Scientist: The target is the ferrous iron transporter FeoA-like domain-containing protein: MSESIQLHLLQRGQHGTITKVNGTGALRRRFVEMGIVKGETILLERHAPLGDPMAYFIKGYHLALRKEEAAQIEVVLG

The starting antibody Fv, with heavy (HC) and light (LC) chains each numbered sequentially, is: VH: QVQLKQSDAELVKPGASVKISCKASGYDFEVYAMHWVKQKPEQGLDWIGYILPELDLTKYNEKFKDKVTLTADKSSSTASMHLNSLTSEDSAVYFCKRTGPTEFYWGQGTTLTVSS VL: DILMTQSHKFMSTSVGDRVSITCKASQDVKNNVAWYQQKPGRSPKVLIYSATSRYTGVPDRFTGSGSGTDFTLTISNVQSEDLTDYFCQQDHSPHSTFGVGTKLELK

Backbone model:
């Protein structure tokens, strides 16, 4: 039903549920350590004026991600 | 090992300003928010706000918005809280903390005493 | 703001007893609750996160339960070092709030 999008495409104030975490080796391990795993809900709070980096809220804490990092994470809205 | 080391206790006069610092080590300082919390004796904990250093993004509890300014120095991995126009109501222990998905790190606290 | 209410500021117990400390949220916070222990002059130490998960190194006698609005920290077989302050925190919203605390005292 819902179409997945890359995390960096969320708009300010939107929630997404993580459906896939891409990336290789160290980056994927880093995402897991940050709690960026399938099934978690993530919120885009805002981004820098030029759209990169972005501030997210996940699992009760705030986290900055760069666009190329966020692009490795797929979400469905809601 | 993650450590949050706060600056020493301060004794200051009413009307002055003070900076309380929190030096972080053992994690990527820029990508996690640093929170600040106030604790007065016999009272609970009050959340003051946070700074997310990567974006220089701050968010404040409305009750502290005119009292507190949060800053971060990425090169030294140090977050700072600036309090202005001090009164006896500002006497408290102030904590920095950094929370992750399963991680709960607190600084040791900085006691601020405002006394005439 | 989400209010976290601990109905008892003081509770009396004895070493070896079982005691339950409660915390009520003013709105649904799901399981986004942590419990802290704080001794005088020290920073808070987390005992329980996500309402029920015991933090690394925390003894098994500390148990968290509840979800939604009603949360409980249970201490079984109370030890003398447990006679100190306990408080809850919600981190459901970006603006985290804390309970005022419950002081556990010797009966």
């Amino acid at each position: 039903m819902s179409e997945s999008i890359q995390l960096h495409l969320l708009q300010r104030g939107q929630h997404g549920t993580i459906t896939k975490v891409n990336g290789t080796g160290a980056l994927r391990r880093r995402f897991v350590e940050m709690g960026i795993v399938k099934g978690e809900t993530i919120l885009l709070e805002r981004h820098a004026p030029l759209g990169d980096p972005m501030a997210y809220f996940i699992k009760g804490y705030h986290l900055a991600l760069r666009k190329e990092e966020a692009a490795q994470i797929e979400v469905v809205l809601g | 090992q993650v450590q949050l080391k706060q600056s020493d206790a301060e004794l200051v006069k009413p009307g002055a300003s003070v900076k309380i610092s929190c030096k972080a080590s053992g994690y990527d300082f820029e990508v996690y928010a640093m929170h600040w919390v106030k604790q007065k004796p016999e009272q609970g904990l009050d959340w003051i706000g946070y700074i997310l250093p990567e974006l220089d993004l701050t968010k404040y509890n409305e009750k502290f918005k005119d009292k507190v300014t949060l800053t971060a120095d990425k090169s030294s991995s140090t977050a700072s809280m600036h309090l202005n126009s001090l009164t006896s109501e500002d006497s408290a222990v102030y904590f920095c903390k950094r929370t992750g998905p399963t991680e709960f790190y607190w600084g040791q606290g900085t006691t601020l005493t405002v006394s005439s | 703001d989400i209010l976290m209410t601990q109905s008892h500021k003081f509770m009396s117990t004895s070493v070896g007893d079982r005691v339950s400390i409660t915390c009520k949220a003013s709105q649904d916070v799901k399981n986004n609750v942590a419990w802290y222990q704080q001794k005088p002059g020290r920073s808070p130490k987390v005992l329980i996160y996500s309402a029920t998960s015991r933090y690394t190194g925390v003894p098994d006698r500390f148990t968290g339960s509840g979800s939604g609005t009603d949360f409980t920290l249970t201490i079984s077989n109370v030890q003398s070092e447990d006679l100190t302050d306990y408080f809850c925190q919600q981190d459901h919203s970006p603006h985290s709030t804390f309970g005022v605390g419950t002081k556990l005292e010797l009966k």

Colleague: All the structures and binding effects we discuss are computed predictions, not measurements.

Scientist: The first mutant is HC P101H, in CDR-H3. The proline lies against target M34, G35, K59 and Y61. What does histidine do?

Colleague: It is predicted to improve binding, and becomes the working design. Histidine keeps target M34, G35 and Y61 and trades K59 for E33. Its longer, polar side chain may suit this partly acidic helix end.

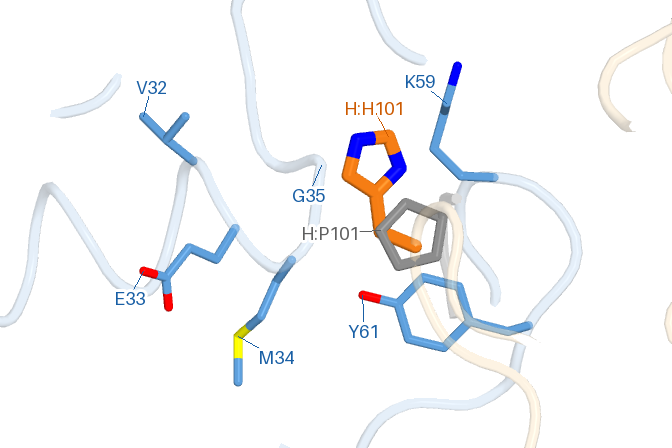
HC P101H near target E33, M34, G35 and Y61, with the old side chain gray, the new one orange and target residues blue. In every panel, a dashed line is a polar contact in that particular model; the discussion ignores those that don't recur across predictions.

Scientist: And HC V31I, in CDR-H1? Valine touches target L63 and A64, with a backbone hydrogen bond to A64.

Colleague: Predicted binding is improved, so we keep it. The contacts are the same, but the extra carbon may fit more snugly against this hydrophobic stretch of strand.

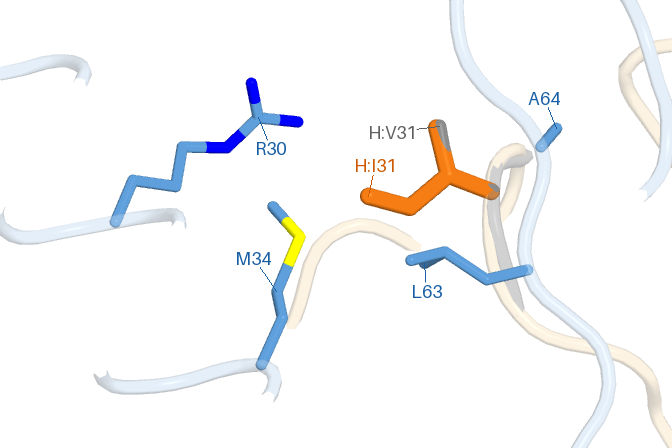
HC V31I with target R30, M34, L63 and A64.

Scientist: What about HC T58W, in CDR-H2, where threonine has no stable contact with the target?

Colleague: That is expected to reduce affinity, and threonine stays. Tryptophan makes no lasting contact either, so the contacts don't explain the loss.

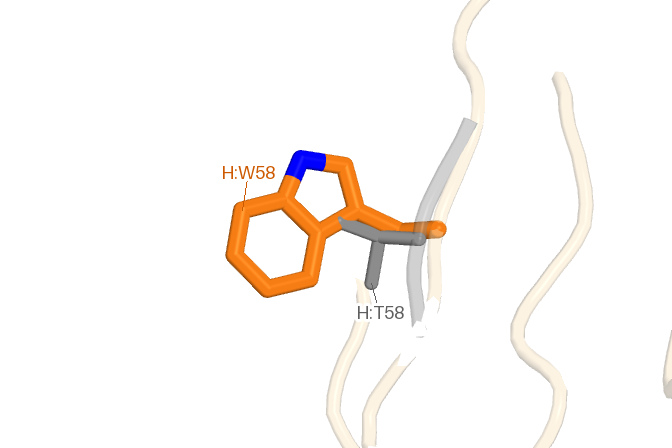
HC T58W, with no target residue near enough to draw.

Scientist: HC L52I/L55Y/L57W changes three CDR-H2 leucines. HC L52 meets target A55 and A64, HC L55 covers target H47, A48 and P53 through A55, and HC L57 touches target R46.

Colleague: The combination is predicted to impair binding severely and is dropped. Isoleucine only grazes the target, tyrosine holds just target A48 and P53, and tryptophan spreads over target R46 through A48 and P53 through A55. Looser packing at HC 52 might contribute, but no single substitution can be blamed.

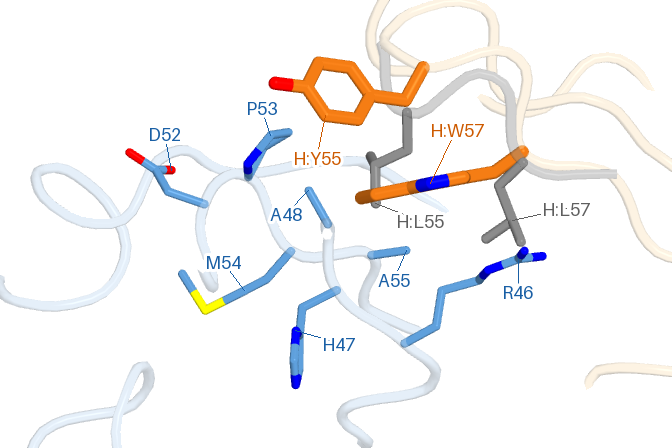
HC L55Y/L57W with target R46, H47, A48 and P53 through A55.

Scientist: How does HC I31K/L52Y/G100S fare? HC I31 sits on target L63 and A64, HC L52 on target A55 and A64, and HC G100 brushes target Y61.

Colleague: Predicted binding is sharply reduced, and we keep none of it. No reliable pose emerges. A charge on the hydrophobic strand or a bulky ring against the alanines could be responsible, though that is conjecture.

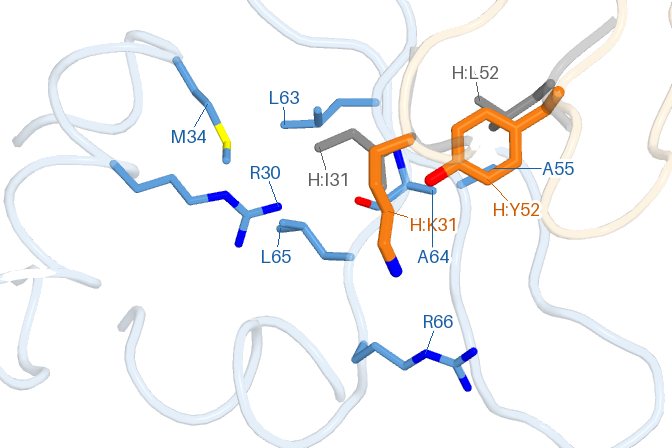
HC I31K/L52Y, overlaid on the earlier design's pose, with target M34, A55, L63 and A64.

Scientist: Take HC Y50S with LC S50K/D91N. HC Y50 rests on target H62, LC D91 rests on target G60, and LC S50 has no regular partner.

Colleague: This is predicted to be strongly deleterious, so the working design stands. Asparagine still meets target G60, but serine loses target H62, and the new lysine sits near target K59. Lost aromatic packing and charge repulsion plausibly outweigh a new salt bridge from HC K59 to target E45.

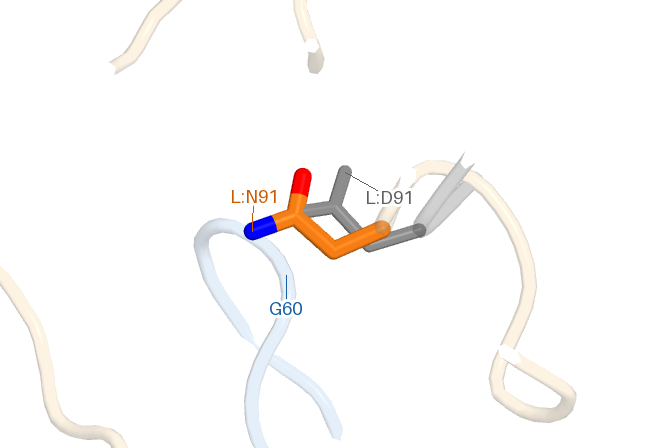
LC D91N with target G60.

Scientist: What does HC L55Y do alone, replacing the leucine that covers target H47, A48 and P53 through A55?

Colleague: It is expected to reduce affinity greatly and is set aside. The model cannot place the complex with confidence. With these neighbors, tyrosine may be unable to replace leucine's close packing.

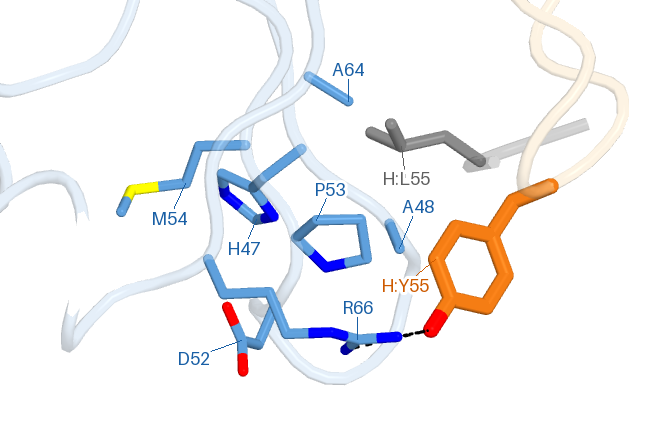
HC L55Y with target H47, A48, P53 and M54.

Scientist: And HC L55E, putting an acid on that same patch?

Colleague: Predicted binding is much reduced, so leucine remains. Glutamate keeps only target A48, and HC E54 loses target A64, although other CDR-H2 residues gain contacts. A carboxylate probably makes a poor cover for this largely nonpolar surface.

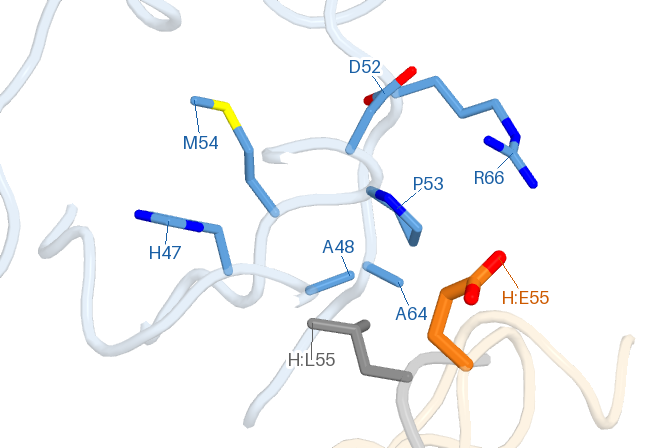
HC L55E with target H47, A48, D52 and P53.

Scientist: HC Y32G removes a CDR-H1 ring that lies against target Y61 and L63. What follows?

Colleague: It is predicted to diminish binding drastically, and we retain tyrosine. Glycine only skims target H62, and the pose moves. HC I31 loses target L63 and its backbone bond to A64, while HC L52 loses target A55. The ring seems to anchor its neighbors too.

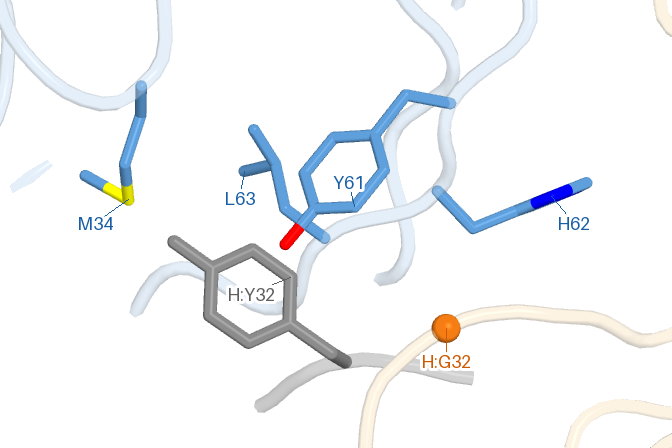
HC Y32G with target M34, Y61, H62 and L63.

Scientist: Consider HC E54M/L55D/H101V. HC E54 touches target P53 and A64 and forms a salt bridge with R66. HC L55 covers the patch around target P53, and HC H101 meets target E33 through G35 and Y61.

Colleague: Predicted binding is greatly reduced, with no dependable pose, and the mutant is discarded. Aspartate may share glutamate's problem at HC 55, but the three effects cannot be separated.

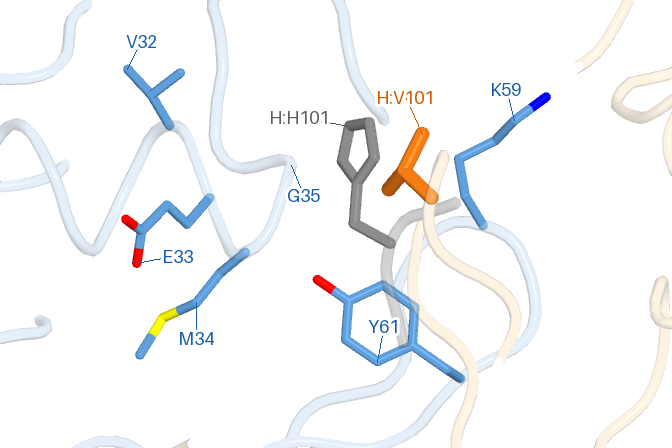
HC H101V with target E33, M34, G35 and Y61.

Scientist: What of HC L55I/H101P/E103D? It changes the same leucine and histidine, plus a CDR-H3 glutamate with no persistent target contact.

Colleague: It is predicted to impair binding badly, so we move on without it. The pose is too uncertain to read. Restoring proline undoes an earlier gain, and isoleucine's branching may fit differently, but neither is established as the cause.

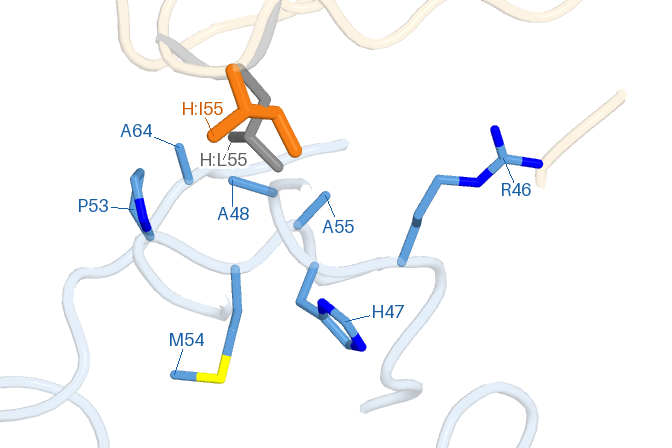
HC L55I with target H47, A48 and P53 through A55.

Scientist: Then comes HC E54M/L55Y/L57W. The glutamate pairs with target R66, HC L55 covers the patch around target P53, and HC L57 reaches only target R46.

Colleague: This is predicted to boost binding and becomes the working design. Methionine lies against target P53, A64 and R66 without the salt bridge. Tyrosine meets the target loop at A48, P49 and P53, tryptophan spans target R46 through A48 and P53 through A55, and HC T58 gains a backbone hydrogen bond to target R46.

Scientist: Why would tyrosine work here when it didn't alone?

Colleague: Tryptophan may cover the surface that leucine vacates. Yet both rings were also in the unfavorable HC L52I/L55Y/L57W, so the residues at HC 52 and 54 appear to matter too.

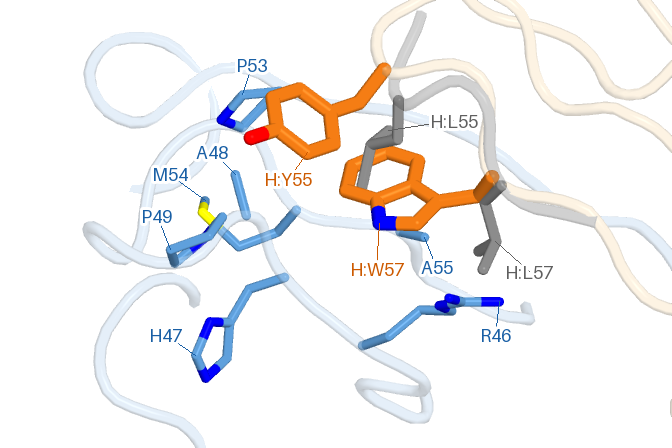
HC L55Y/L57W with target R46 through P49 and P53 through A55.

Scientist: What happens with HC T102G, at a CDR-H3 threonine that makes no sustained target contact?

Colleague: It is predicted to be neutral, and threonine stays. Glycine also makes no lasting contact, and HC H101 picks up target K59 with no apparent benefit.

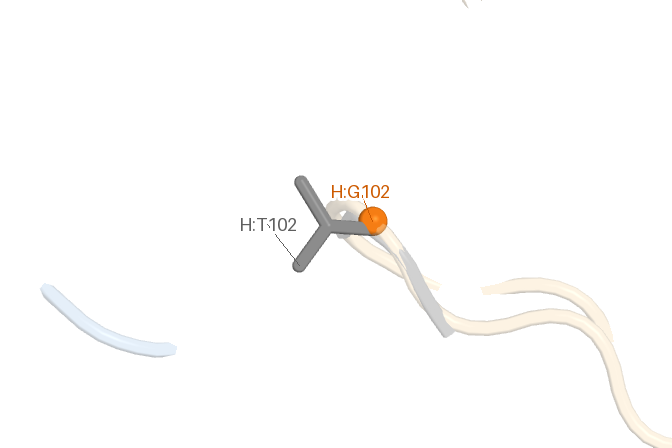
HC T102G, with no target residue within drawing range.

Scientist: How about HC L52N/Y55R with LC S93Y? HC L52 meets target A55 and A64, HC Y55 meets target A48, P49 and P53, and LC S93, in CDR-L3, grazes target F57.

Colleague: The mutant is expected to reduce affinity markedly and isn't kept. The new tyrosine reaches target L43, E45, F57 and H62, and hydrogen bonds appear elsewhere. But asparagine hardly reaches target A55, and arginine holds only target P53. Polar side chains on those nonpolar sites probably cost more than the rest gains.

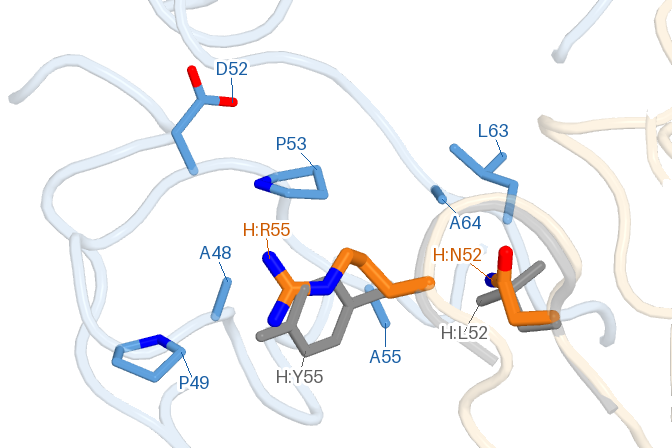
HC L52N/Y55R with target A48, P49, P53, A55 and A64.

Scientist: Now HC L52I/T99I with LC H92Y. HC L52 sits on target A55 and A64, HC T99 in CDR-H3 brushes target Y61, and LC H92 brushes target F57.

Colleague: Together they are predicted to be beneficial, and all three enter the working design. HC I99 now packs against target Y61, while HC I52 and LC Y92 touch the target only lightly. HC H101 gains target K59, and LC P94 trades packing on target H62 for E45. Hydrophobic contact with target Y61 is a plausible reason, though nothing isolates it.

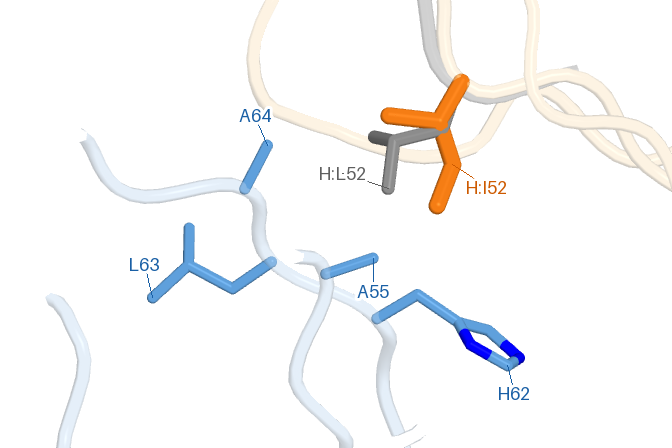
HC L52I with target A55, H62, L63 and A64.

Scientist: And HC Y55D/I99V with LC Y92H? HC Y55 rests on target A48, P49 and P53, HC I99 on target Y61, and LC Y92 just reaches target F57.

Colleague: This is predicted to diminish binding substantially, so it is left behind. Valine and histidine keep similar contacts, but aspartate scarcely meets the target loop, and LC P94 loses target E45. Replacing the ring with an acid is the likeliest cause, in line with the other charged residues at HC 55.

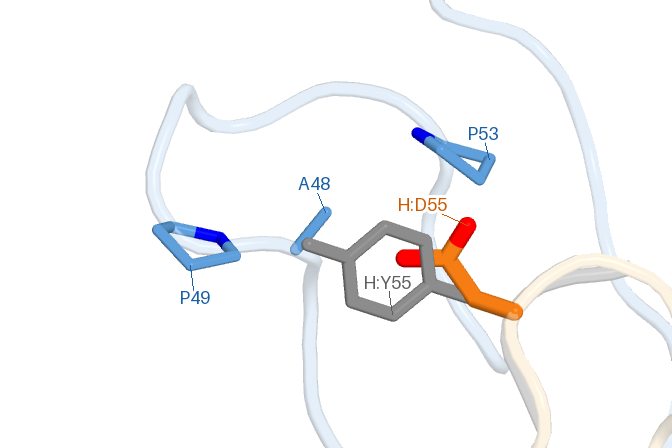
HC Y55D with target A48, P49 and P53.

Scientist: Which design is best overall?

Colleague: The one carrying HC V31I/L52I/E54M/L55Y/L57W/T99I/P101H and LC H92Y. It has a confident pose and is predicted to bind far better than the start: VH: QVQLKQSDAELVKPGASVKISCKASGYDFEIYAMHWVKQKPEQGLDWIGYIIPMYDWTKYNEKFKDKVTLTADKSSSTASMHLNSLTSEDSAVYFCKRIGHTEFYWGQGTTLTVSS VL: DILMTQSHKFMSTSVGDRVSITCKASQDVKNNVAWYQQKPGRSPKVLIYSATSRYTGVPDRFTGSGSGTDFTLTISNVQSEDLTDYFCQQDYSPHSTFGVGTKLELK

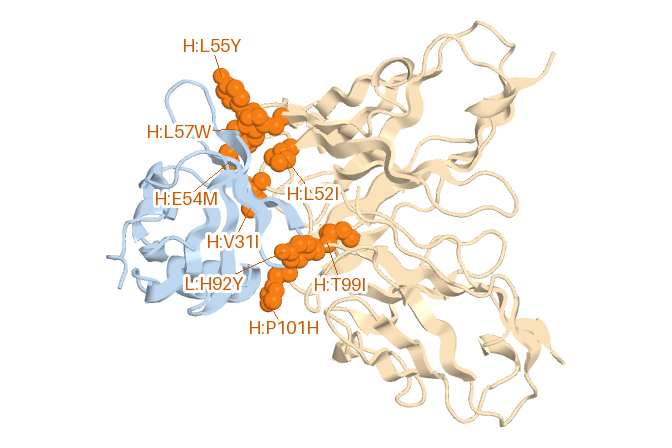
The whole final complex, with the target pale blue, the binder pale orange and side chains that differ from the start as orange spheres.

Scientist: So what does this target want from a binder?

Colleague: The predictions favor hydrophobic and aromatic cover for the target strand from Y61 to A64: isoleucine at HC 31 with its backbone bond, tyrosines at HC 32 and 50, and probably isoleucine at HC 99. Histidine at HC 101 suits the adjacent helix end. Around target R46 through A55, they favor methionine, tyrosine and tryptophan together at HC 54, 55 and 57, with an aliphatic residue at HC 52. LC D91 and P94 add contacts around target G60 and F57.

They argue against removing the ring at HC 32, placing tyrosine at HC 55 on its own, or putting tryptophan at HC 58. Every mutant with a charge at HC 55 is predicted to bind far worse. Mixed mutants also suggest avoiding polar residues at HC 52 and positive charge near target K59.